# Substitutions in an antibody Fv against a DUF6908 domain-containing protein

The Fv covers a surface built from helix, strands and loops on its target, a DUF6908 domain-containing protein from Bacteroidota. Leucines and aromatic rings lie there among charged side chains. All structures and binding effects described here are computed, not measured.

Target sequence: MANPYNKKRGRSRTRNVNKAMESLNQNAKEIFCKIIDAMNGKQNLKLHAKNCFPLIIEQIGYNIDTEFGKGCLYSFCQYFVQNGDLMQDPEMCFLVVDNRTDKSAAIDDVYVFPYMYQLARLCFYECSIDMCDKIVEVKTAMQIKHKLLAQVWLDELKSLGFLKLL

Starting Fv: VH: QVQLVESGGGVVQPGRSLRLSCAASGFNVEVYSIHWVRQTPDRGLEWVAIIVGMVDLNFYADSVKGRFTISRDNYKNTLYLQMNSLRAEDTAVYFCARVRSGLPSISPVAYWGQGTLVTVSS VL: DIQMTQSPSTLSASVGDRVTITCRASQSSSDFFAWYQQKPGKAPKLLIYKASNLQTGVPSRFSGSGSGTEFTLTISGLQPDDFVTYYCLQPDTTSTFGQGTKVEIK

Structure prediction before any mutation:
């Protein structure tokens, strides 16, 4: 999310616009890619591990130009039921550049940039990458925070048996 | 290995202040929700405060609202409880405790420190 | 605020017995209910989370059940180390503990 004050001052067009962003570590990237690869080109996937809230994965964008290649956007969202209502907690979004020639290629050719976190129960929303068809600006400190959270979440999803459903 | 170590407890007079620290290792204090919980022999476990992971939101038990402040220092990976206007009924062992899971957003505490004793007496 | 009533306050039993501890919430509670064991001089230990899930490393003689406003912890075949205090918790942003149940040897 851009600074609201700066919206009224016009766009940043300087050569110093920050676009630095960090990809997931090796362990988290392996988990992420196993899940995305299991989508097998479909727009969404639902995973429901025993005694866990369901996880819904959706492709929400494509053709994002990055310095690493063309990117796609994905949403990961868990829901739970409270008094009959579905509660969306949490949602994270990921910018993915997959330069592998096939799924057996080195995972090093995949970049995964977590960039959004939403916690609906507490009315919380953060977006760390401003983009359209290309990267416009990155709030690097916030994006690193999103990376840290995503790494925790992906590791927990594996521990809870979500990868065994694939 | 997740570890939490409380410090800063001691004997203080009513109306005074005390700051407790909770040094964390094995996880990032910015990402996980962390609670303060206190205990006395006669009242058992009493929840005191939470700092919510990822957000700048804190919540407090009614008995401490306006007097206690929870905060964190992400660089030091340390949590604090500032206790002002202390009362005799605040005498307790204070624990910091990390939630079991960073996600989903509701998770019980699972990793506890050893506790630090606060005694409020004249 | 949710009021929590844990019963009984004290429970007398023998090794090998099956015992049940109950917590009732004043309002419909989330299914994130948890149970703790606490030995003297130690921090509490998580036994059950999300009402019925056994925490890693906890013996299978412990089980949890319930939903809505009533939740139970069952210990099947009490062992000598189980004669300690138990607490329930409704976790949320404003968490609430039960008052505790001390399990004593008869």
């Amino acid at each position: 999310m851009a600074n609201p004050y700066n919206k009224k001052r016009g766009r940043s067009r300087t050569r110093n616009v920050n676009k630095a962003m960090e990809s997931l570590n090796q362990n988290a990237k392996e988990i992420f890619c196993k899940i995305i690869d299991a989508m097998n080109g479909k727009q969404n996937l639902k995973l429901h591990a025993k005694n866990c809230f369901p996880l819904i994965i959706e492709q929400i964008g494509y053709n994002i130009d990055t310095e690493f290649g063309k990117g796609c956007l994905y949403s990961f969202c868990q829901y739970f039921v409270q008094n009959g209502d579905l509660m969306q907690d949490p949602e994270m979004c990921f910018l993915v550049v997959d330069n592998r020639t096939d799924k057996s290629a080195a995972i090093d050719d995949v970049y995964v940039f977590p960039y959004m976190y939403q916690l609906a129960r507490l009315c919380f929303y953060e977006c760390s990458i401003d983009m359209c068809d290309k990267i416009v600006e990155v709030k690097t400190a916030m994006q690193i925070k999103h990376k840290l959270l995503a790494q925790v979440w992906l590791d927990e999803l594996k521990s809870l048996g979500f990868l065994k459903l694939l | 290995q997740v570890q939490l170590v409380e410090s800063g407890g001691g004997v203080v007079q009513p109306g005074r202040s005390l700051r407790l620290s909770c040094a964390a290792s094995g996880f990032n204090v910015e990402v996980y929700s962390i609670h303060w919980v206190r205990q006395t022999p006669d009242r058992g476990l009493e929840w005191v405060a939470i700092i919510v992971g990822m957000v700048d939101l804190n919540f407090y038990a009614d008995s401490v609202k306006g007097r206690f402040t929870i905060s964190r220092d992400n660089y030091k990976n340390t949590l604090y409880l500032q206790m002002n206007s202390l009362r005799a009924e605040d005498t307790a062992v204070y624990f910091c405790a990390r939630v079991r899971s960073g996600l989903p957003s509701i998770s019980p505490v699972a990793y506890w420190g050893q506790g630090t004793l606060v005694t409020v007496s004249s | 605020d949710i009021q929590m009533t844990q019963s009984p306050s004290t429970l007398s039993a023998s090794v090998g017995d099956r015992v049940t501890i109950t917590c009732r919430a004043s309002q419909s509670s989330s299914d994130f209910f948890a149970w703790y064991q606490q030995k003297p001089g130690k921090a509490p230990k998580l036994l059950i989370y999300k009402a019925s899930n056994l925490q890693t490393g906890v013996p299978s003689r412990f089980s949890g059940s319930g939903s809505g406003t009533e939740f139970t912890l069952t210990i099947s075949g009490l062992q000598p180390d189980d004669f300690v205090t138990y607490y329930c918790l409704q976790p949320d942003t404003t968490s609430t503990f039960g008052q505790g149940t001390k399990v004593e040897i008869k």

Numbering runs sequentially along each chain, without an antibody numbering scheme. The baseline is the best design so far, initially the starting Fv.

## 1. Heavy-chain Pro104→Leu

Computed for this CDR-H3 substitution: weaker binding. Proline rests against target Phe53, whereas leucine leaves that ring and only grazes target Asp89 and Pro90. Proline stays, its rigidity plausibly helping to shape the loop.

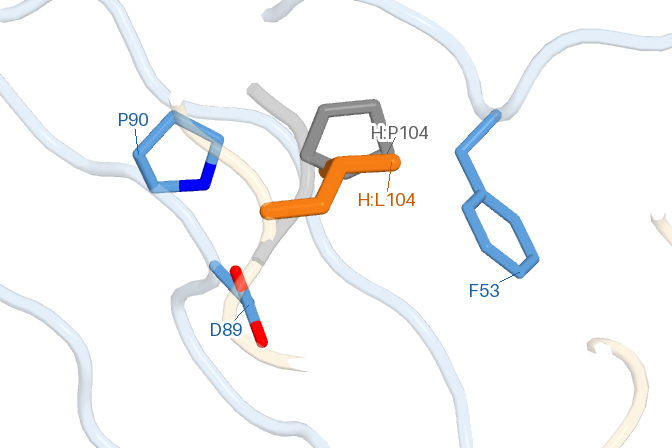
Heavy-chain Pro104→Leu, with the old side chain gray, the new one orange, and target Phe53, Asp89 and Pro90 blue. These views use one predicted model apiece and draw its polar contacts as dashes; the description keeps to bonds found in a majority of the models.

## 2. Heavy-chain Ser105→Thr

This mutant is predicted to bind much like the baseline. Serine hydrogen-bonds to target Asp89 and Arg121 and touches target Leu119. The branched threonine retains only the arginine bond, while heavy-chain Pro104 picks up the aspartate, perhaps compensating. Serine stays.

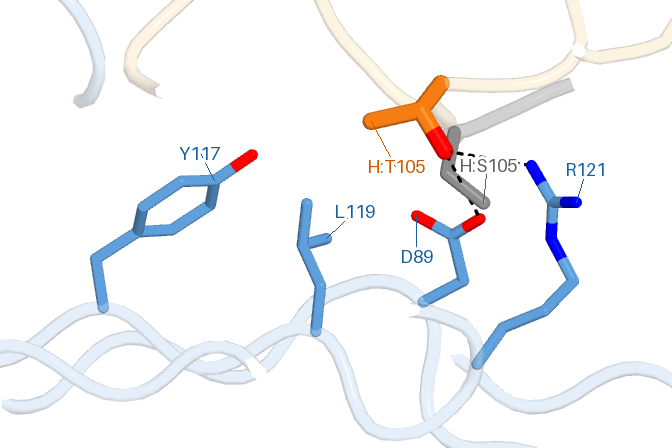
Heavy-chain Ser105→Thr beside target Asp89, Leu119 and Arg121.

## 3. Heavy-chain Ser101→Phe + Ile106→Leu

Bottom line on this pair: improved predicted binding. Heavy-chain Phe101 trades serine's hydrogen bond to target Glu156 for packing against that residue and target Leu160. Heavy-chain Leu106 keeps isoleucine's contact with target Arg121 but loses target Phe80. Covering more helix may explain the gain, though neither substitution is tested alone. Both enter the baseline.

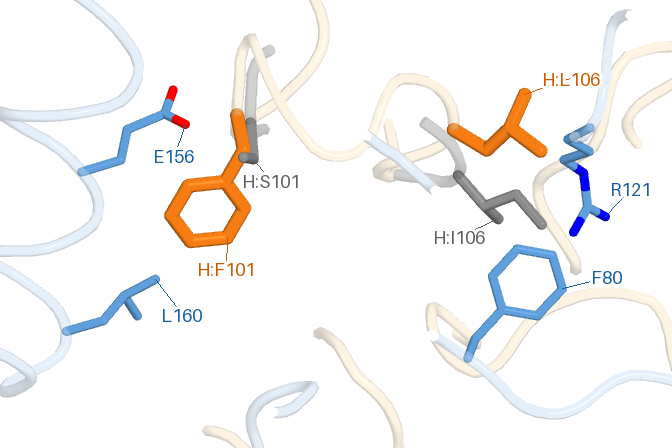
Heavy-chain Ser101→Phe + Ile106→Leu with target Phe80, Arg121, Glu156 and Leu160.

## 4. Heavy-chain Ser105→Tyr

The modelled effect of this entry is about neutral. In the current baseline, serine simply lies against target Leu119. Tyrosine also reaches target Leu122, but heavy-chain Leu106 loses target Arg121. The changes may cancel, and serine remains.

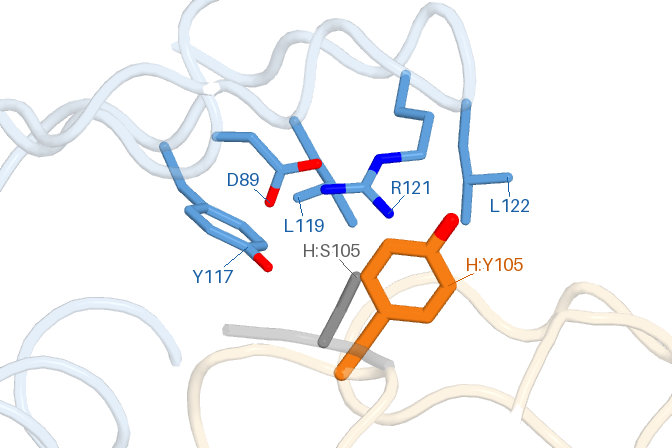
Heavy-chain Ser105→Tyr near target Leu119, Arg121 and Leu122.

## 5. Heavy-chain Ser105→Gly + light-chain Ser30→Leu

Computed for this pair: essentially unaltered binding. Glycine gives up target Leu119 and bonds through its backbone to target Asp89. In CDR-L1, leucine reaches target Phe80 where serine has no lasting partner, while heavy-chain Val31 loses target Leu148. Neither substitution is kept.

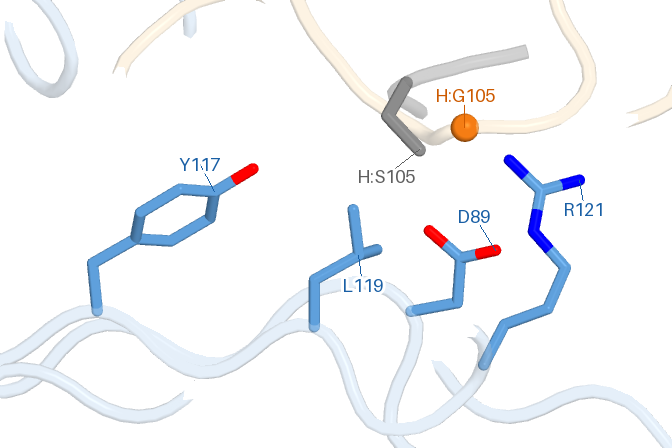
Heavy-chain Ser105→Gly near target Asp89 and Leu119.

## 6. Heavy-chain Tyr32→His + Phe59→Ser

This mutant is predicted to bind far more loosely. In the baseline, the tyrosine leans on target Val152 and the phenylalanine brushes target Leu122. The mutant cannot be placed reliably on the target, so contacts cannot explain the loss. Both original residues stay.

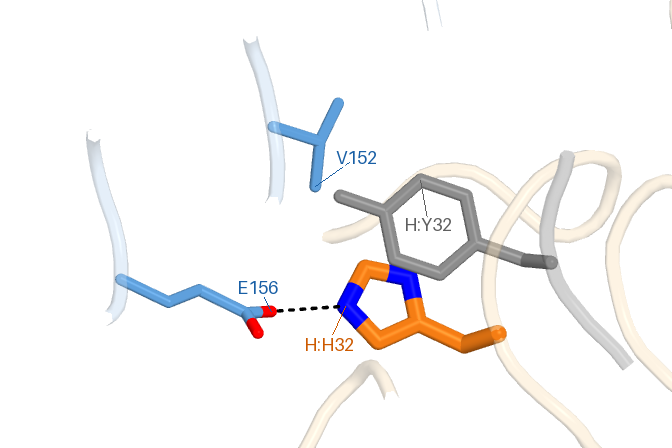
Heavy-chain Tyr32→His with target Val152 and Glu156.

## 7. Heavy-chain Leu57→Pro + Phe101→Ala

Bottom line: much poorer predicted binding. Alanine is too short to cover target Leu160 and scarcely meets target Glu156, which loses its backbone bond from heavy-chain Leu103. Proline drops a faint contact with target Leu122 and may distort CDR-H2, where heavy-chain Met54 leaves target Tyr117. Either substitution could be responsible, and the baseline stands.

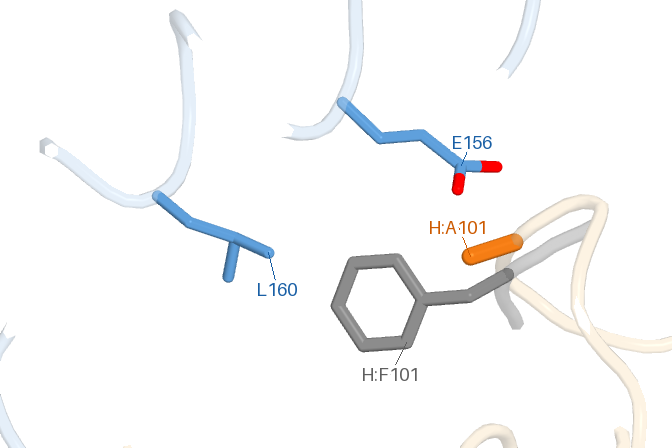
Heavy-chain Phe101→Ala beside target Glu156 and Leu160.

## 8. Light-chain Ser30→Tyr

The computed effect is favorable for binding. Serine makes no persistent contact, whereas tyrosine settles against target Phe80 on a strand. Pairing aromatic rings probably buries exposed nonpolar surface. Leucine reaches the same ring in mutant 5 without a gain, though its companion substitution clouds the comparison. Tyrosine is carried forward.

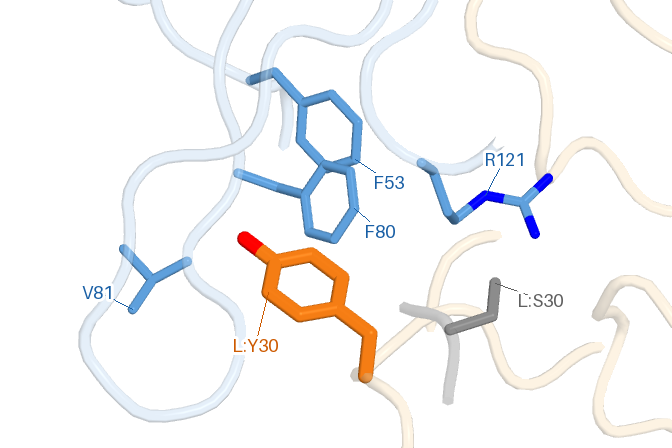
Light-chain Ser30→Tyr with target Phe53, Phe80, Val81 and Arg121.

## 9. Heavy-chain Phe101→Leu

Computed for this substitution: little change in binding. Leucine still covers target Glu156 but misses target Leu160, and light-chain Tyr30 gains target Gln82. A sizeable nonpolar side chain appears sufficient here, aromatic or not. Phenylalanine remains.

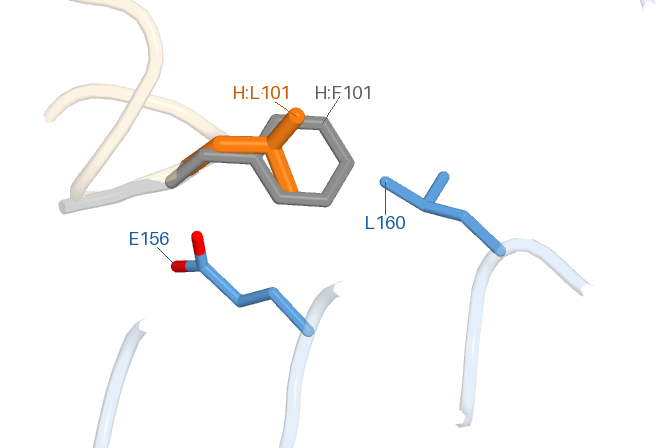
Heavy-chain Phe101→Leu beside target Glu156 and Leu160.

## 10. Heavy-chain Gly53→Val + Val55→Thr

This CDR-H2 mutant is predicted to bind more tightly. Where glycine has no stable contact, heavy-chain Val53 makes a backbone hydrogen bond to target Tyr117. Heavy-chain Thr55 meets the same tyrosine while preserving valine's contact with target Phe124.

Elsewhere, heavy-chain Leu57 gains target Phe124, heavy-chain Leu106 target Phe80, and light-chain Thr93 target Leu122. Heavy-chain Val31, Tyr32 and Leu103 lose target Leu149, Val152 and Tyr117, respectively. The Fv seems to sit better on the strands at some cost on the helix. The substitutions share the credit, and both join the baseline.

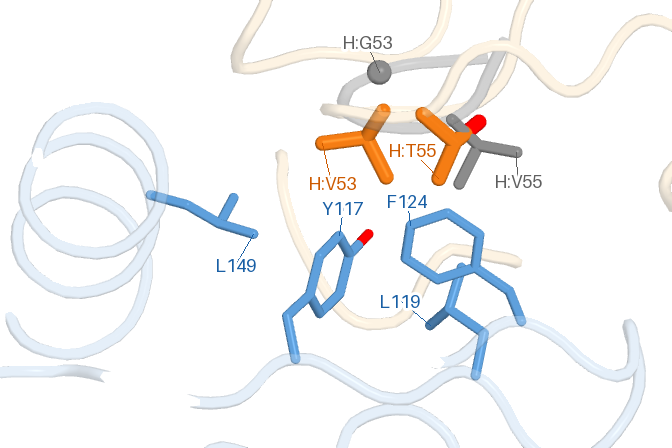
Heavy-chain Gly53→Val + Val55→Thr with target Tyr117, Leu119, Phe124 and Leu149.

## 11. Light-chain Asp92→Glu + Thr93→Leu

Bottom line on this CDR-L3 pair: predicted binding is largely unaffected. The longer glutamate loses aspartate's salt bridge to target Arg121. Leucine keeps threonine's contact with target Leu122 and also lies along the arginine, possibly offsetting the loss. Neither is adopted.

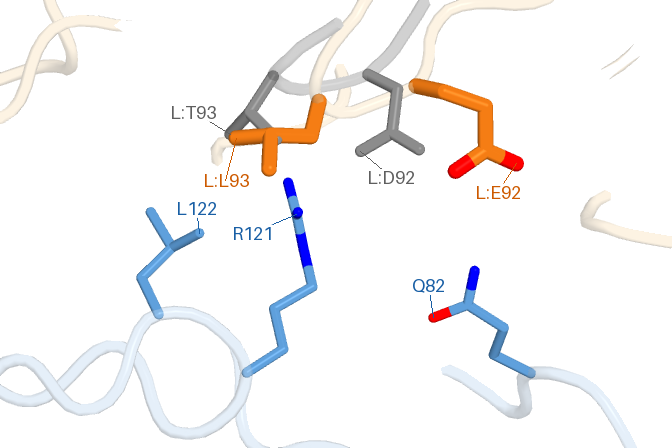
Light-chain Asp92→Glu + Thr93→Leu near target Gln82, Arg121 and Leu122.

## 12. Heavy-chain Thr55→Phe + light-chain Phe32→Leu

The modelled effect is strongly unfavorable. Leucine preserves the light-chain contact with target Phe53, and the new phenylalanine adds target Glu126 to threonine's partners. However, heavy-chain Val52 loses target Leu122, and heavy-chain Val53 and Met54 lose target Tyr117. The bulky ring may displace CDR-H2, although its effect is not isolated. The baseline stands.

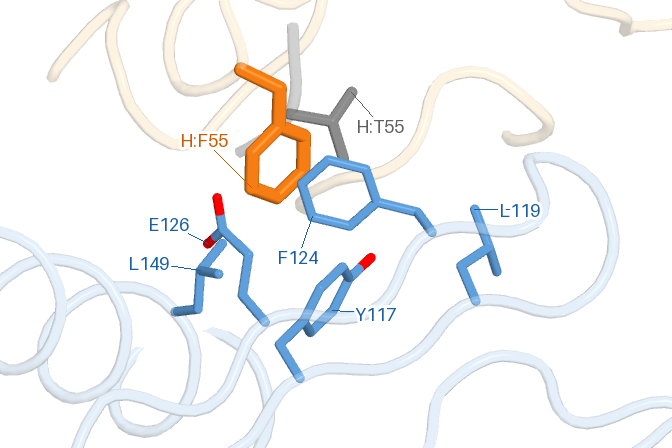
Heavy-chain Thr55→Phe with target Tyr117, Phe124 and Glu126.

## 13. Heavy-chain Pro104→Ser + Ser105→Leu

Computed for this pair: much weaker binding. Proline now sits against target Asp89 and Pro90, and its replacement only skims the aspartate. Leucine keeps the backbone bond to target Asp89, lacks serine's side-chain bond, and shifts from target Leu119 to Arg121 and Leu122. CDR-H1 contacts rearrange, and heavy-chain Val53 and Thr55 lose target Tyr117. As in mutant 1, removing proline may unsettle the loop. Both substitutions are dropped.

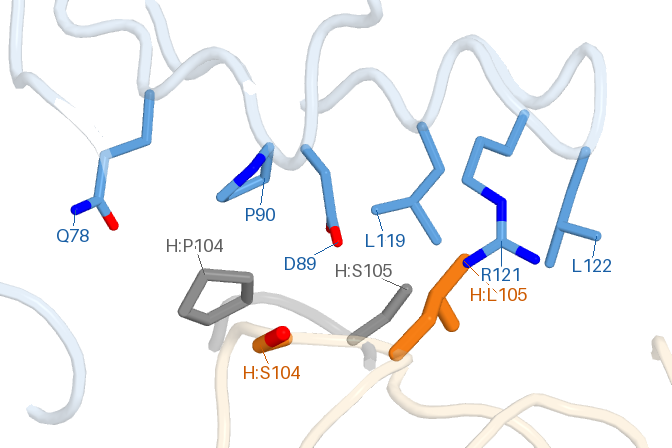
Heavy-chain Pro104→Ser + Ser105→Leu among target Asp89, Pro90, Leu119, Arg121 and Leu122.

## 14. Light-chain Asn53→Ser + Thr93→Ile

This mutant is expected to bind about as well as the baseline. The shorter serine loses asparagine's hydrogen bond to target Asn51, while isoleucine, like threonine, touches target Leu122. Light-chain Lys50 gains target Asn51 and heavy-chain Pro104 gains target Gln78, so the bond seems replaceable. Nothing is carried forward.

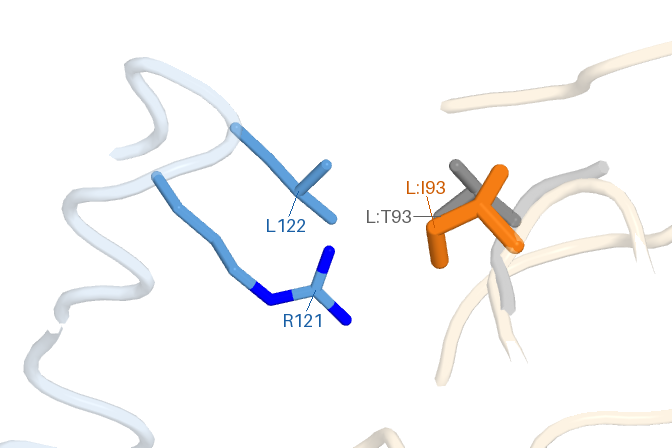
Light-chain Thr93→Ile beside target Arg121 and Leu122.

## 15. Heavy-chain Val53→Phe + light-chain Tyr30→Phe

Bottom line: far poorer computed binding. Heavy-chain Phe53 meets target Leu149 but forfeits the backbone bond to target Tyr117. Light-chain Phe30 keeps target Phe80 and adds target Gln82 and Arg121. This points, without proof, to excess bulk in CDR-H2. The baseline is unchanged.

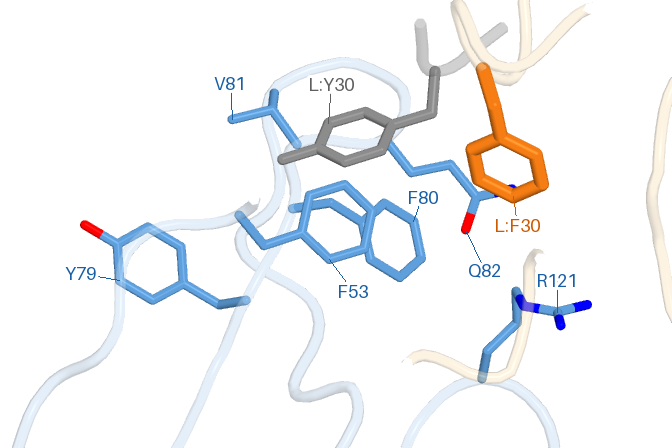
Light-chain Tyr30→Phe with target Phe80, Gln82 and Arg121.

## 16. Heavy-chain Leu103→Arg + Leu106→Pro

The predicted effect is strongly unfavorable. Heavy-chain Leu103 nestles among target Pro90, Leu149 and Trp153, its backbone bonded to target Glu156. Arginine retains only the tryptophan and hydrogen-bonds to target Gln78. Proline keeps target Arg121 but loses target Phe80. Heavy-chain Pro104 changes partners, and heavy-chain Val53 and Thr55 release target Tyr117. Charge in a nonpolar pocket and a constrained backbone could both hurt, and neither substitution is kept.

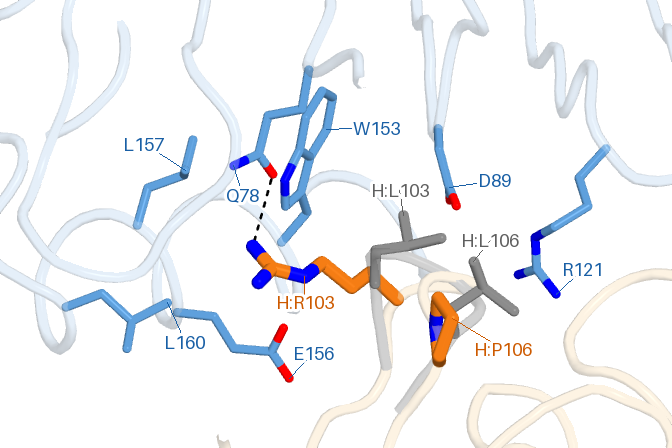
Heavy-chain Leu103→Arg + Leu106→Pro with target Gln78, Arg121, Trp153 and Glu156.

## 17. Heavy-chain Val31→Ala

Computed for this CDR-H1 substitution: roughly unaltered binding. Valine rests on target Leu148 and Val152, while alanine only brushes target Leu149 and Val152. This helix contact apparently contributes little. Valine stays.

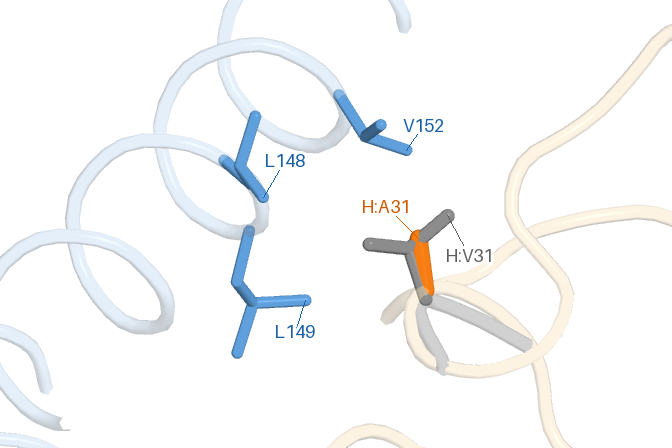
Heavy-chain Val31→Ala near target Leu148, Leu149 and Val152.

## The resulting design and what the target favors

Mutant 10 is the best overall, with predicted binding far better than the starting Fv's. It carries heavy-chain Gly53→Val + Val55→Thr + Ser101→Phe + Ile106→Leu and light-chain Ser30→Tyr.

Final Fv: VH: QVQLVESGGGVVQPGRSLRLSCAASGFNVEVYSIHWVRQTPDRGLEWVAIIVVMTDLNFYADSVKGRFTISRDNYKNTLYLQMNSLRAEDTAVYFCARVRFGLPSLSPVAYWGQGTLVTVSS VL: DIQMTQSPSTLSASVGDRVTITCRASQSSYDFFAWYQQKPGKAPKLLIYKASNLQTGVPSRFSGSGSGTEFTLTISGLQPDDFVTYYCLQPDTTSTFGQGTKVEIK

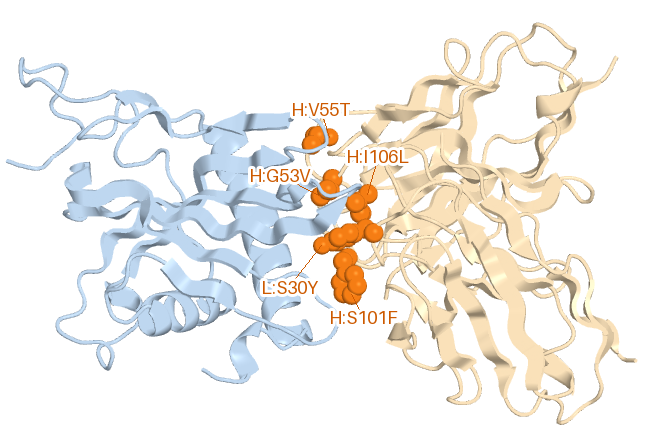
The whole final complex, with the target pale blue, the binder pale orange and side chains that differ from the start as orange spheres.

In CDR-H3, the predictions favor a large nonpolar residue at heavy-chain 101 over target Glu156, leucine at heavy-chain 103 against target Trp153, and proline at heavy-chain 104. In CDR-H2, they favor compact branched residues at heavy-chain 53 and 55, engaging target Tyr117 and Phe124. Tyrosine at light-chain 30, against target Phe80, provides the only gain traced to a single substitution.

Heavy-chain 31 and 105 and light-chain 93 appear more tolerant. The predictions argue against replacing heavy-chain Pro104. On evidence from paired substitutions only, they also discourage phenylalanine at heavy-chain 53 or 55, proline at heavy-chain 57 or 106, alanine at heavy-chain 101, arginine at heavy-chain 103, and replacing heavy-chain Tyr32 and Phe59 together.